Engineer: What surface of the target does the binder cover?

Analyst: A largely hydrophobic patch of strands, with neighbouring loops and short helices, on an alcohol dehydrogenase-like N-terminal domain-containing protein from sordariomyceta. Every structure and binding effect here is computed, not measured.

Engineer: The target sequence is: MSTQRNHDGLVLVGARVPYEVRKFPTVSPTGDEIRVNVKWTASTPLDLHQADGGLLVEYPMRTGSTGAGIVVEVGPDVKHFKIGDRVFGFAHQKPEWKTHQEYATAPEWVFGKVR

The starting 67-residue minibinder is: SVMEEALRIIADAKALGFTVNQPREEDAYGVWGMVAIIDKDFDIVELYSYNDDELTEISLEELAEQI

This is the structural model for those sequences.
């Protein structure tokens, strides 16, 4: 029996409308993935373009392509990071990788350590 | 150009054996990118952001304080 954890994230629901906050599954990292508690994000031209209904949109969608935070969980194949590491990464290919949410889960090669 | 400077930073880092992560966006509004230079221990040693007008080194010390 499993208990599904959820967290808050920003979602775009259509062109030129305000972001919404919704609950999303807090996925457990598998393989070489790490889960990061996101503390900092940057607004990018892609984020603005997607809000305006431009390229690479499929509404509703999570957003955020860059971010920094603290590693809170690591998958079994992770070799280079541990819980507590401060990290920065470029994470935009999948919904769970996005950085405009409380937790981003993405492969370790997406990130680097911030000392 | 700013793009040429960014490409030179990337090439120099790769020649010295660093890994370089660089998301780059180009659309009707111009070019934006970031460059993270990463050593063998997966530590970020330099971080930059750039657009058509400027390239800026991001202070890792200041970023760490925000995390």
């Amino acid at each position: 029996m499993s208990t599904q954890r959820n967290h808050d994230g920003l979602v775009l629901v259509g062109a030129r409308v305000p972001y919404e906050v919704r609950k999303f599954p807090t996925v457990s990292p598998t393989g070489d993935e790490i889960r990061v508690n996101v503390k900092w994000t940057a607004s990018t031209p892609l984020d603005l373009h997607q809000a305006d209904g431009g390229l690479l949109v499929e509404y509703p969608m999570r957003t955020g392509s860059t971010g920094a935070g603290i590693v809170v969980e690591v998958g079994p194949d992770v070799k280079h990071f541990k819980i507590g590491d401060r990290v920065f990464g470029f994470a935009h290919q999948k919904p769970e990788w996005k950085t405009h949410q409380e937790y981003a889960t993405a492969p370790e090669w997406v990130f680097g350590k911030v000392r | 150009s700013v793009m040429e400077e960014a490409l030179r930073i990337i090439a120099d880092a790769k020649a010295l054996g660093f890994t370089v992560n660089q998301p780059r966006e180009e659309d009707a509004y111009g070019v934006w990118g970031m460059v993270a230079i990463i050593d063998k221990d997966f530590d970020i040693v330099e971080l930059y952001s750039y657009n058509d007008d400027e390239l800026t080194e991001i202070s890792l010390e200041e970023l760490a304080e925000q995390i």

Is the binder mutation Tyr29Gln predicted to weaken binding?

Analyst: No, comparable binding is predicted. This loop tyrosine rests against target His49, whereas glutamine finds no lasting partner, so that contact seems dispensable here. The starting design remains the baseline, the design each mutant is built from and compared with.

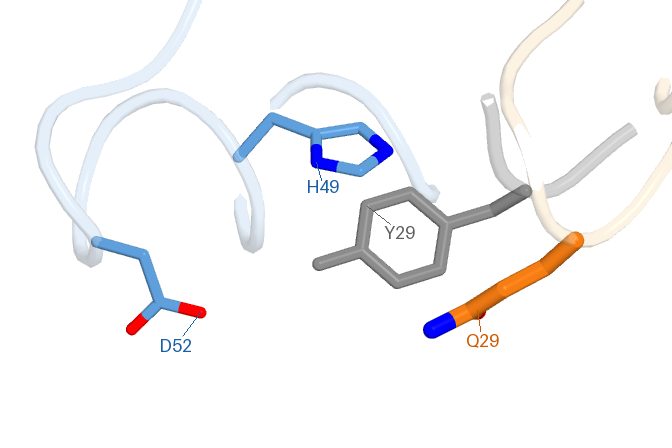
Tyr29Gln near target His49 and Asp52, with the old side chain gray, the new one orange and target residues blue. Here and below, any dashes link polar atoms that lie close in one sampled model; the text follows the consensus of the predictions, so the two can differ.

Engineer: Is Ile44Lys/Leu63Ile favourable?

Analyst: No, it is predicted to be strongly unfavourable. Binder Ile44, in a loop, lies against target Phe88, Gly112 and Lys113 and makes a backbone hydrogen bond with Lys113. Leu63, in the second helix, touches target Trp40, Phe88 and Val114. The mutant has no reliable placement. Burying lysine's charge could be costly, but so could isoleucine's different branching.

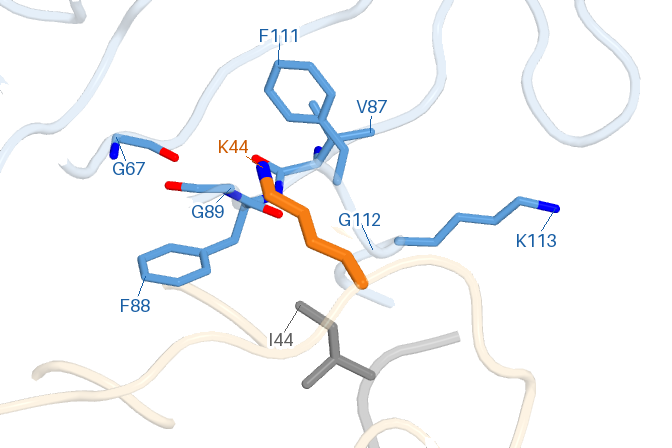
Ile44Lys, overlaid on the earlier pose, near target Phe88, Gly112 and Lys113.

Engineer: Could Gln66Leu/Ile67Asn give a tighter predicted hold?

Analyst: No, the predicted hold is looser. Binder Gln66, ending the second helix, hydrogen-bonds to target Trp40, while the terminal Ile67 nestles among target Lys39, Ala68, Gly69, Ile70, Arg86 and Val114. Leucine cannot make that side-chain bond, and asparagine is a polar substitute in a greasy spot. Either could matter, and the mutant's position is uncertain.

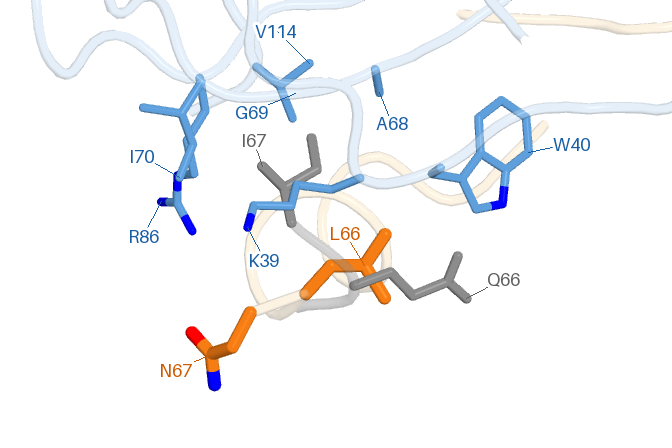
Gln66Leu/Ile67Asn, overlaid on the earlier pose, near target Trp40, Ala68 and Arg86.

Engineer: Give me a call on Ile38Val/Leu60Glu: keep, cut or indifferent?

Analyst: Cut; predicted binding worsens sharply, with no dependable docking. Binder Ile38, on the second strand, only grazes target Phe111 and Gly112, and Leu60, in the second helix, just brushes Val114. Such light contacts don't explain the loss. Perhaps the smaller valine or the charged glutamate unsettles the binder's own core.

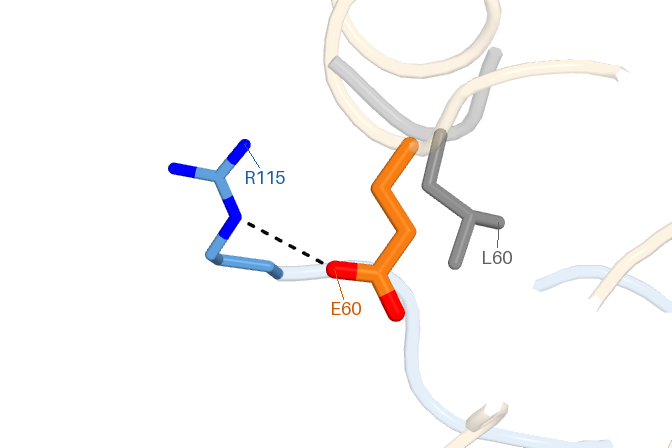
Leu60Glu beside target Arg115.

Engineer: Is Ile44Tyr/Leu63Phe expected to bind less well than the baseline?

Analyst: Yes, it is predicted to bind less well. Both original side chains meet target Phe88, and with aromatic rings in their place the complex cannot be modelled with confidence. Crowding is plausible. Together with Ile44Lys/Leu63Ile, this suggests the pair needs a particular shape, though neither position is isolated.

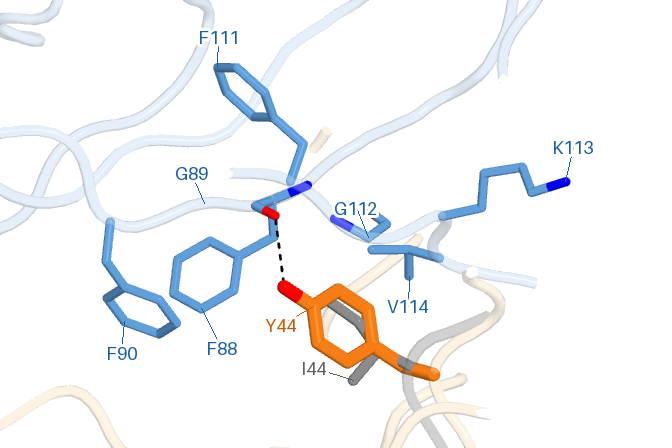
Ile44Tyr near target Phe88, Phe111 and Lys113.

Engineer: Is Leu60Ile a favourable change?

Analyst: It is predicted to be neutral. Leucine skims target Val114, and isoleucine skims both Val114 and Arg115. A similarly sized hydrophobic side chain apparently does the same job, so the baseline stands.

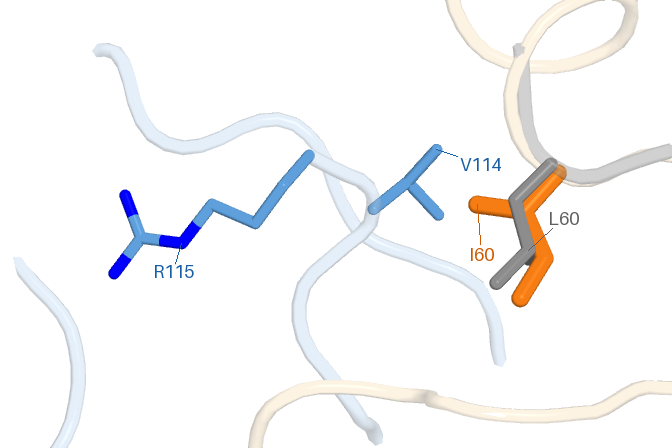
Leu60Ile beside target Val114 and Arg115.

Engineer: Could Asp27Tyr/Leu60Pro tighten the modelled hold?

Analyst: Yes, a tighter hold is predicted, and this becomes the baseline. Binder Asp27, on the first strand, hardly reaches target His49. Tyrosine lies against Pro45 and His49 and hydrogen-bonds to the backbone of target Leu46, plausibly because it offers both a broad ring and a polar tip. Binder Pro60 sits more firmly against target Val114 than leucine does.

Elsewhere, binder Tyr29 gains a hydrogen bond to target His49, and Glu61 meets target Arg115. Binder Ile44 picks up Val114, while Leu63 and Ile67 lose it. Neither mutation can take the credit alone.

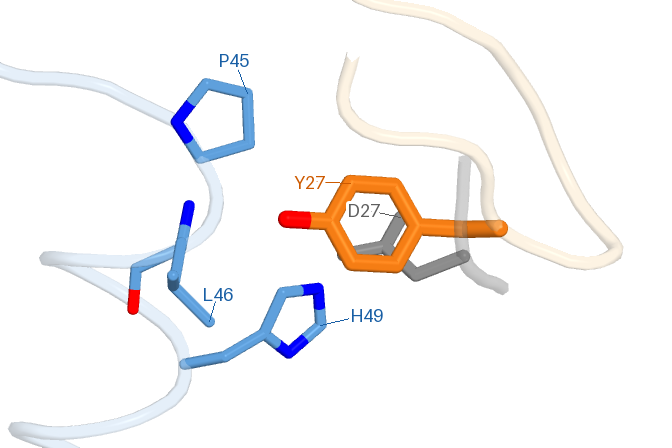
Asp27Tyr with target Pro45, Leu46 and His49.

Engineer: What is your call on Lys14Arg?

Analyst: Indifferent; predicted binding is flat. Neither side chain at this position in the binder's first helix keeps contact with the target, and the positive charge is preserved. Lysine stays.

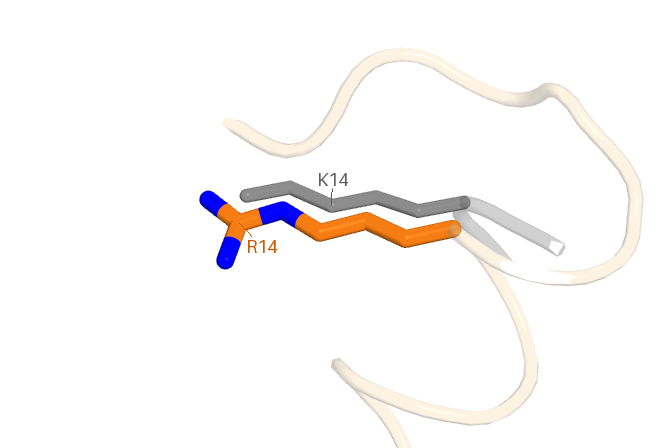
Lys14Arg, with no target residue close enough to draw.

Engineer: Is Phe42Leu/Asp43Glu expected to bind less well?

Analyst: Yes, predicted binding is much weaker. In the binder's loop, Phe42 leans on target His80 and Phe81 and shares a backbone hydrogen bond with Lys113, while Asp43 forms a salt bridge with target Arg115. The mutant finds no convincing placement. Losing the ring or lengthening the acid could each disturb this loop.

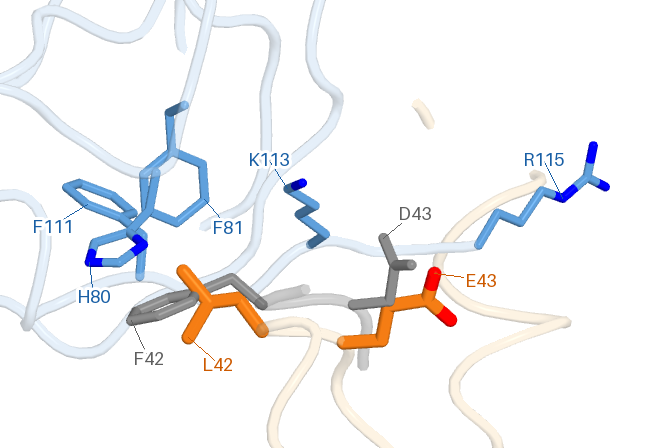
Phe42Leu/Asp43Glu near target His80, Phe81, Lys113 and Arg115.

Engineer: Is Ser49Glu favourable?

Analyst: Yes, it is predicted to be favourable, and it joins the baseline. Neither serine nor glutamate, on the binder's third strand, steadily touches the target. Binder Tyr27 now reaches target Leu55, so the effect may be indirect, but the contacts don't show how it arises.

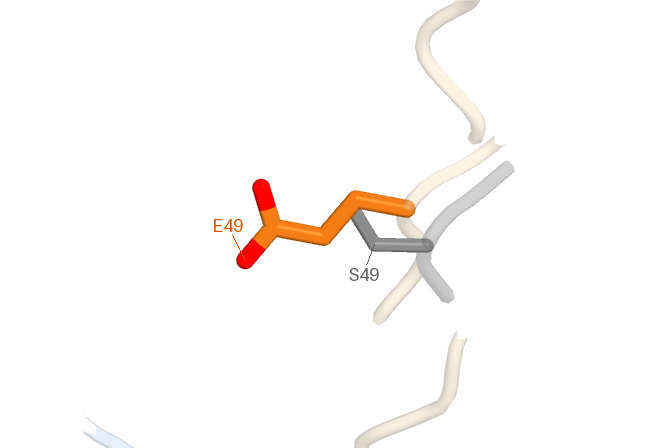
Ser49Glu, with no target residue near enough to show.

Engineer: Could Tyr29Arg/Phe42Leu tighten the predicted grip?

Analyst: No, the modelled grip is far looser. Binder Arg29 only brushes target His49, giving up tyrosine's hydrogen bond and close fit. Leu42 retains the contacts with target His80, Phe81 and Lys113. Binder Tyr27, Pro60 and Glu61 lose target Leu55, Val114 and Arg115, respectively. Both mutants containing Phe42Leu fare badly, which casts suspicion on it, although arginine may contribute here.

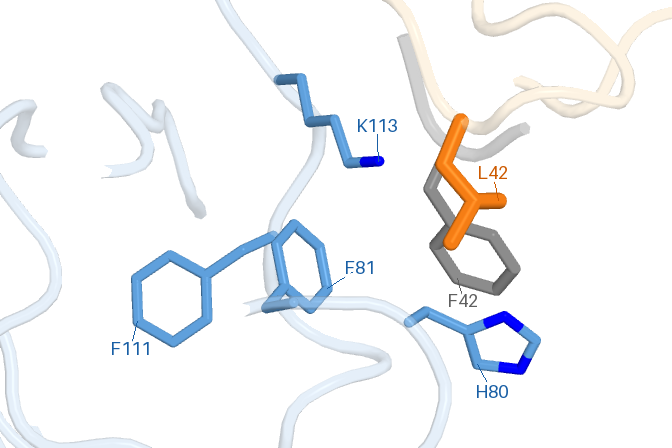
Phe42Leu near target His80, Phe81, Phe111 and Lys113.

Engineer: Keep, cut or indifferent on Pro23Leu?

Analyst: Keep; predicted binding improves greatly, making this the baseline. Proline, on the binder's first strand, touches target Phe90, and leucine reaches both Phe90 and Ser65. Binder Asn21 gains a hydrogen bond to the backbone of target Trp109, though Ile67 loses target Ile70. Leucine probably fills the space better, and restoring the backbone NH that proline lacks may help the strand.

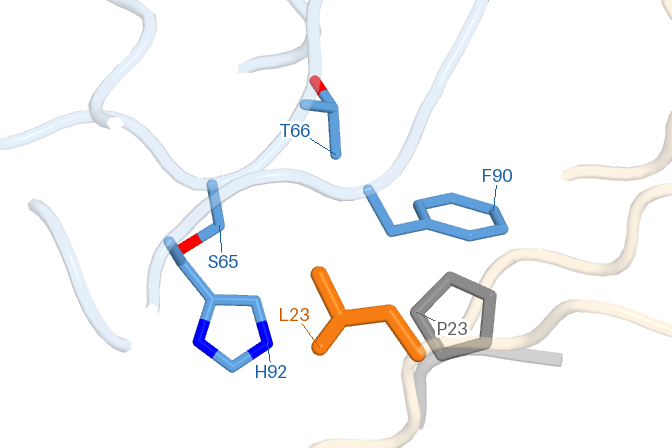
Pro23Leu among target Ser65, Thr66, Phe90 and His92.

Engineer: Is Phe42Thr/Pro60Phe expected to bind less well?

Analyst: Yes, it is predicted to bind far less well, with no trustworthy arrangement of the complex. Threonine offers much less surface than the ring that meets target His80 and Phe81, while phenylalanine may be too bulky where proline meets target Val114. The two effects cannot be separated.

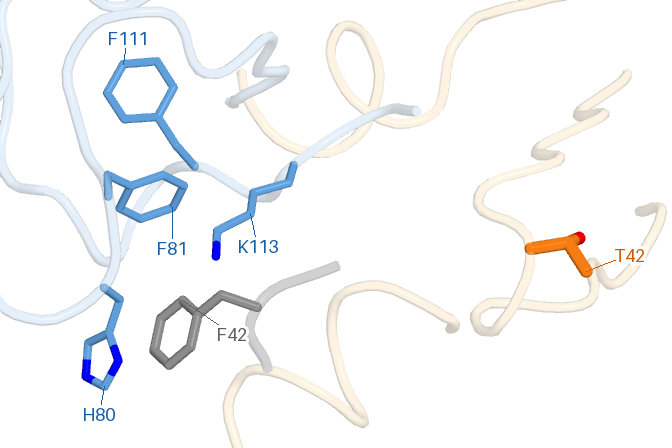
Phe42Thr, overlaid on the earlier pose, near target His80, Phe81 and Lys113.

Engineer: Is Ile67Val favourable?

Analyst: Neither favourable nor harmful, by prediction. Valine retains isoleucine's contacts with target Lys39, Ala68, Gly69 and Arg86, and adds a hydrogen bond from its backbone to Arg86. A slightly smaller hydrophobic residue seems sufficient, but the baseline keeps isoleucine.

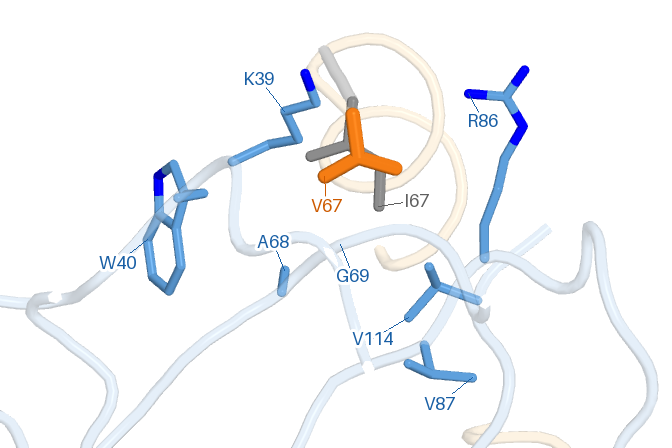
Ile67Val among target Lys39, Ala68, Gly69 and Arg86.

Engineer: Could Ile67Glu give a tighter computed hold?

Analyst: No, a much looser one is predicted. Glutamate keeps none of isoleucine's contacts, despite the positive target residues Lys39 and Arg86. Binder Ile44, Glu61 and Leu63 also lose target Val114, Arg115 and Ala68, respectively. This site apparently wants nonpolar surface more than an opposite charge, which also fits the valine and asparagine mutants.

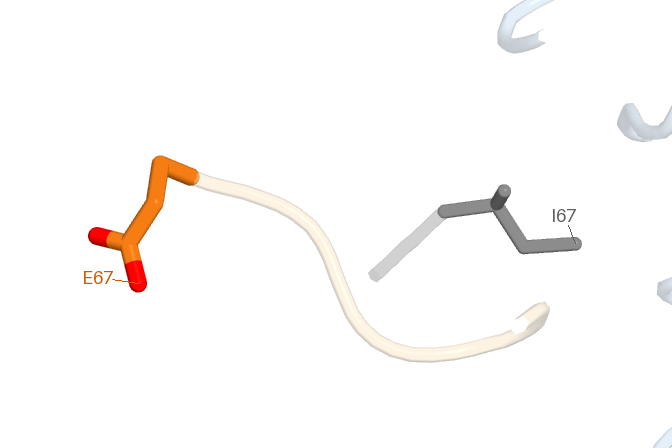
Ile67Glu, with the old binder overlaid on the new pose and no target residue close enough to draw.

Engineer: Your call on Glu61Phe?

Analyst: Indifferent; computed binding is flat, so glutamate stays. Both side chains, in the binder's second helix, lie against target Arg115. An acid and an aromatic ring can each partner arginine, which may explain the tolerance.

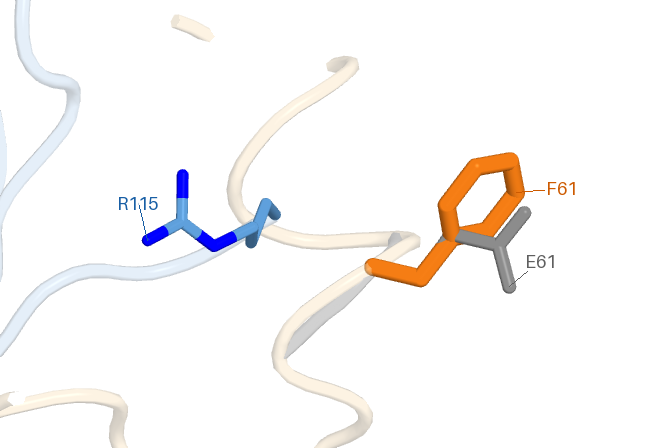
Glu61Phe beside target Arg115.

Engineer: Is Asp43Glu alone predicted to weaken binding?

Analyst: No, comparable binding is expected, and aspartate stays. Glutamate preserves the salt bridge to target Arg115 and also rests against Lys113 and Arg115. That points to Phe42Leu as the likelier problem in Phe42Leu/Asp43Glu, although the baseline differs.

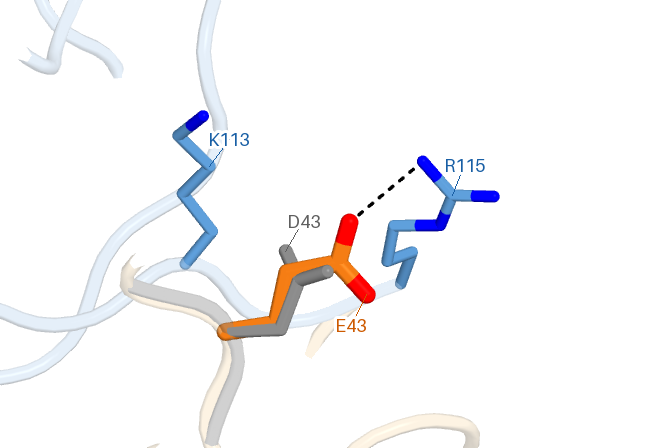
Asp43Glu with target Lys113 and Arg115.

Engineer: Which design is best overall?

Analyst: The one carrying Pro23Leu/Asp27Tyr/Ser49Glu/Leu60Pro. It has a confidently modelled interface and is predicted to bind far better than the start.

Its sequence is: SVMEEALRIIADAKALGFTVNQLREEYAYGVWGMVAIIDKDFDIVELYEYNDDELTEISPEELAEQI

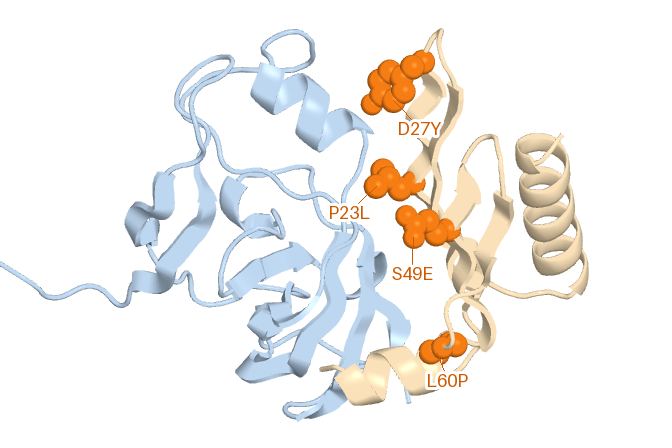
The final complex, with the target pale blue, the binder pale orange and side chains that differ from the start as orange spheres.

Engineer: So what does this target want from a binder?

Analyst: The predictions favour hydrophobic cover over target Phe88 and Phe90, supplied by binder Leu23, Met34, Ala36, Ile44, Leu47 and Leu63. Leucine at 23 is the clearest single gain. They also favour an aromatic residue at binder position 42 against target His80 and Phe81, backbone pairing with Lys113, and a small branched hydrophobic residue at binder position 67.

Binder Tyr27, against target Pro45 and His49, and Pro60, against Val114, are favoured as a pair, and binder Glu49 helps without steady contact. Either acid suits binder position 43 opposite target Arg115, and position 61 accepts an acid or a ring.

Above all, the predictions argue against glutamate at binder position 67. On evidence from paired mutations only, they also discourage shrinking Phe42, putting charge or bulk at 44 or 60, and reshaping Leu63.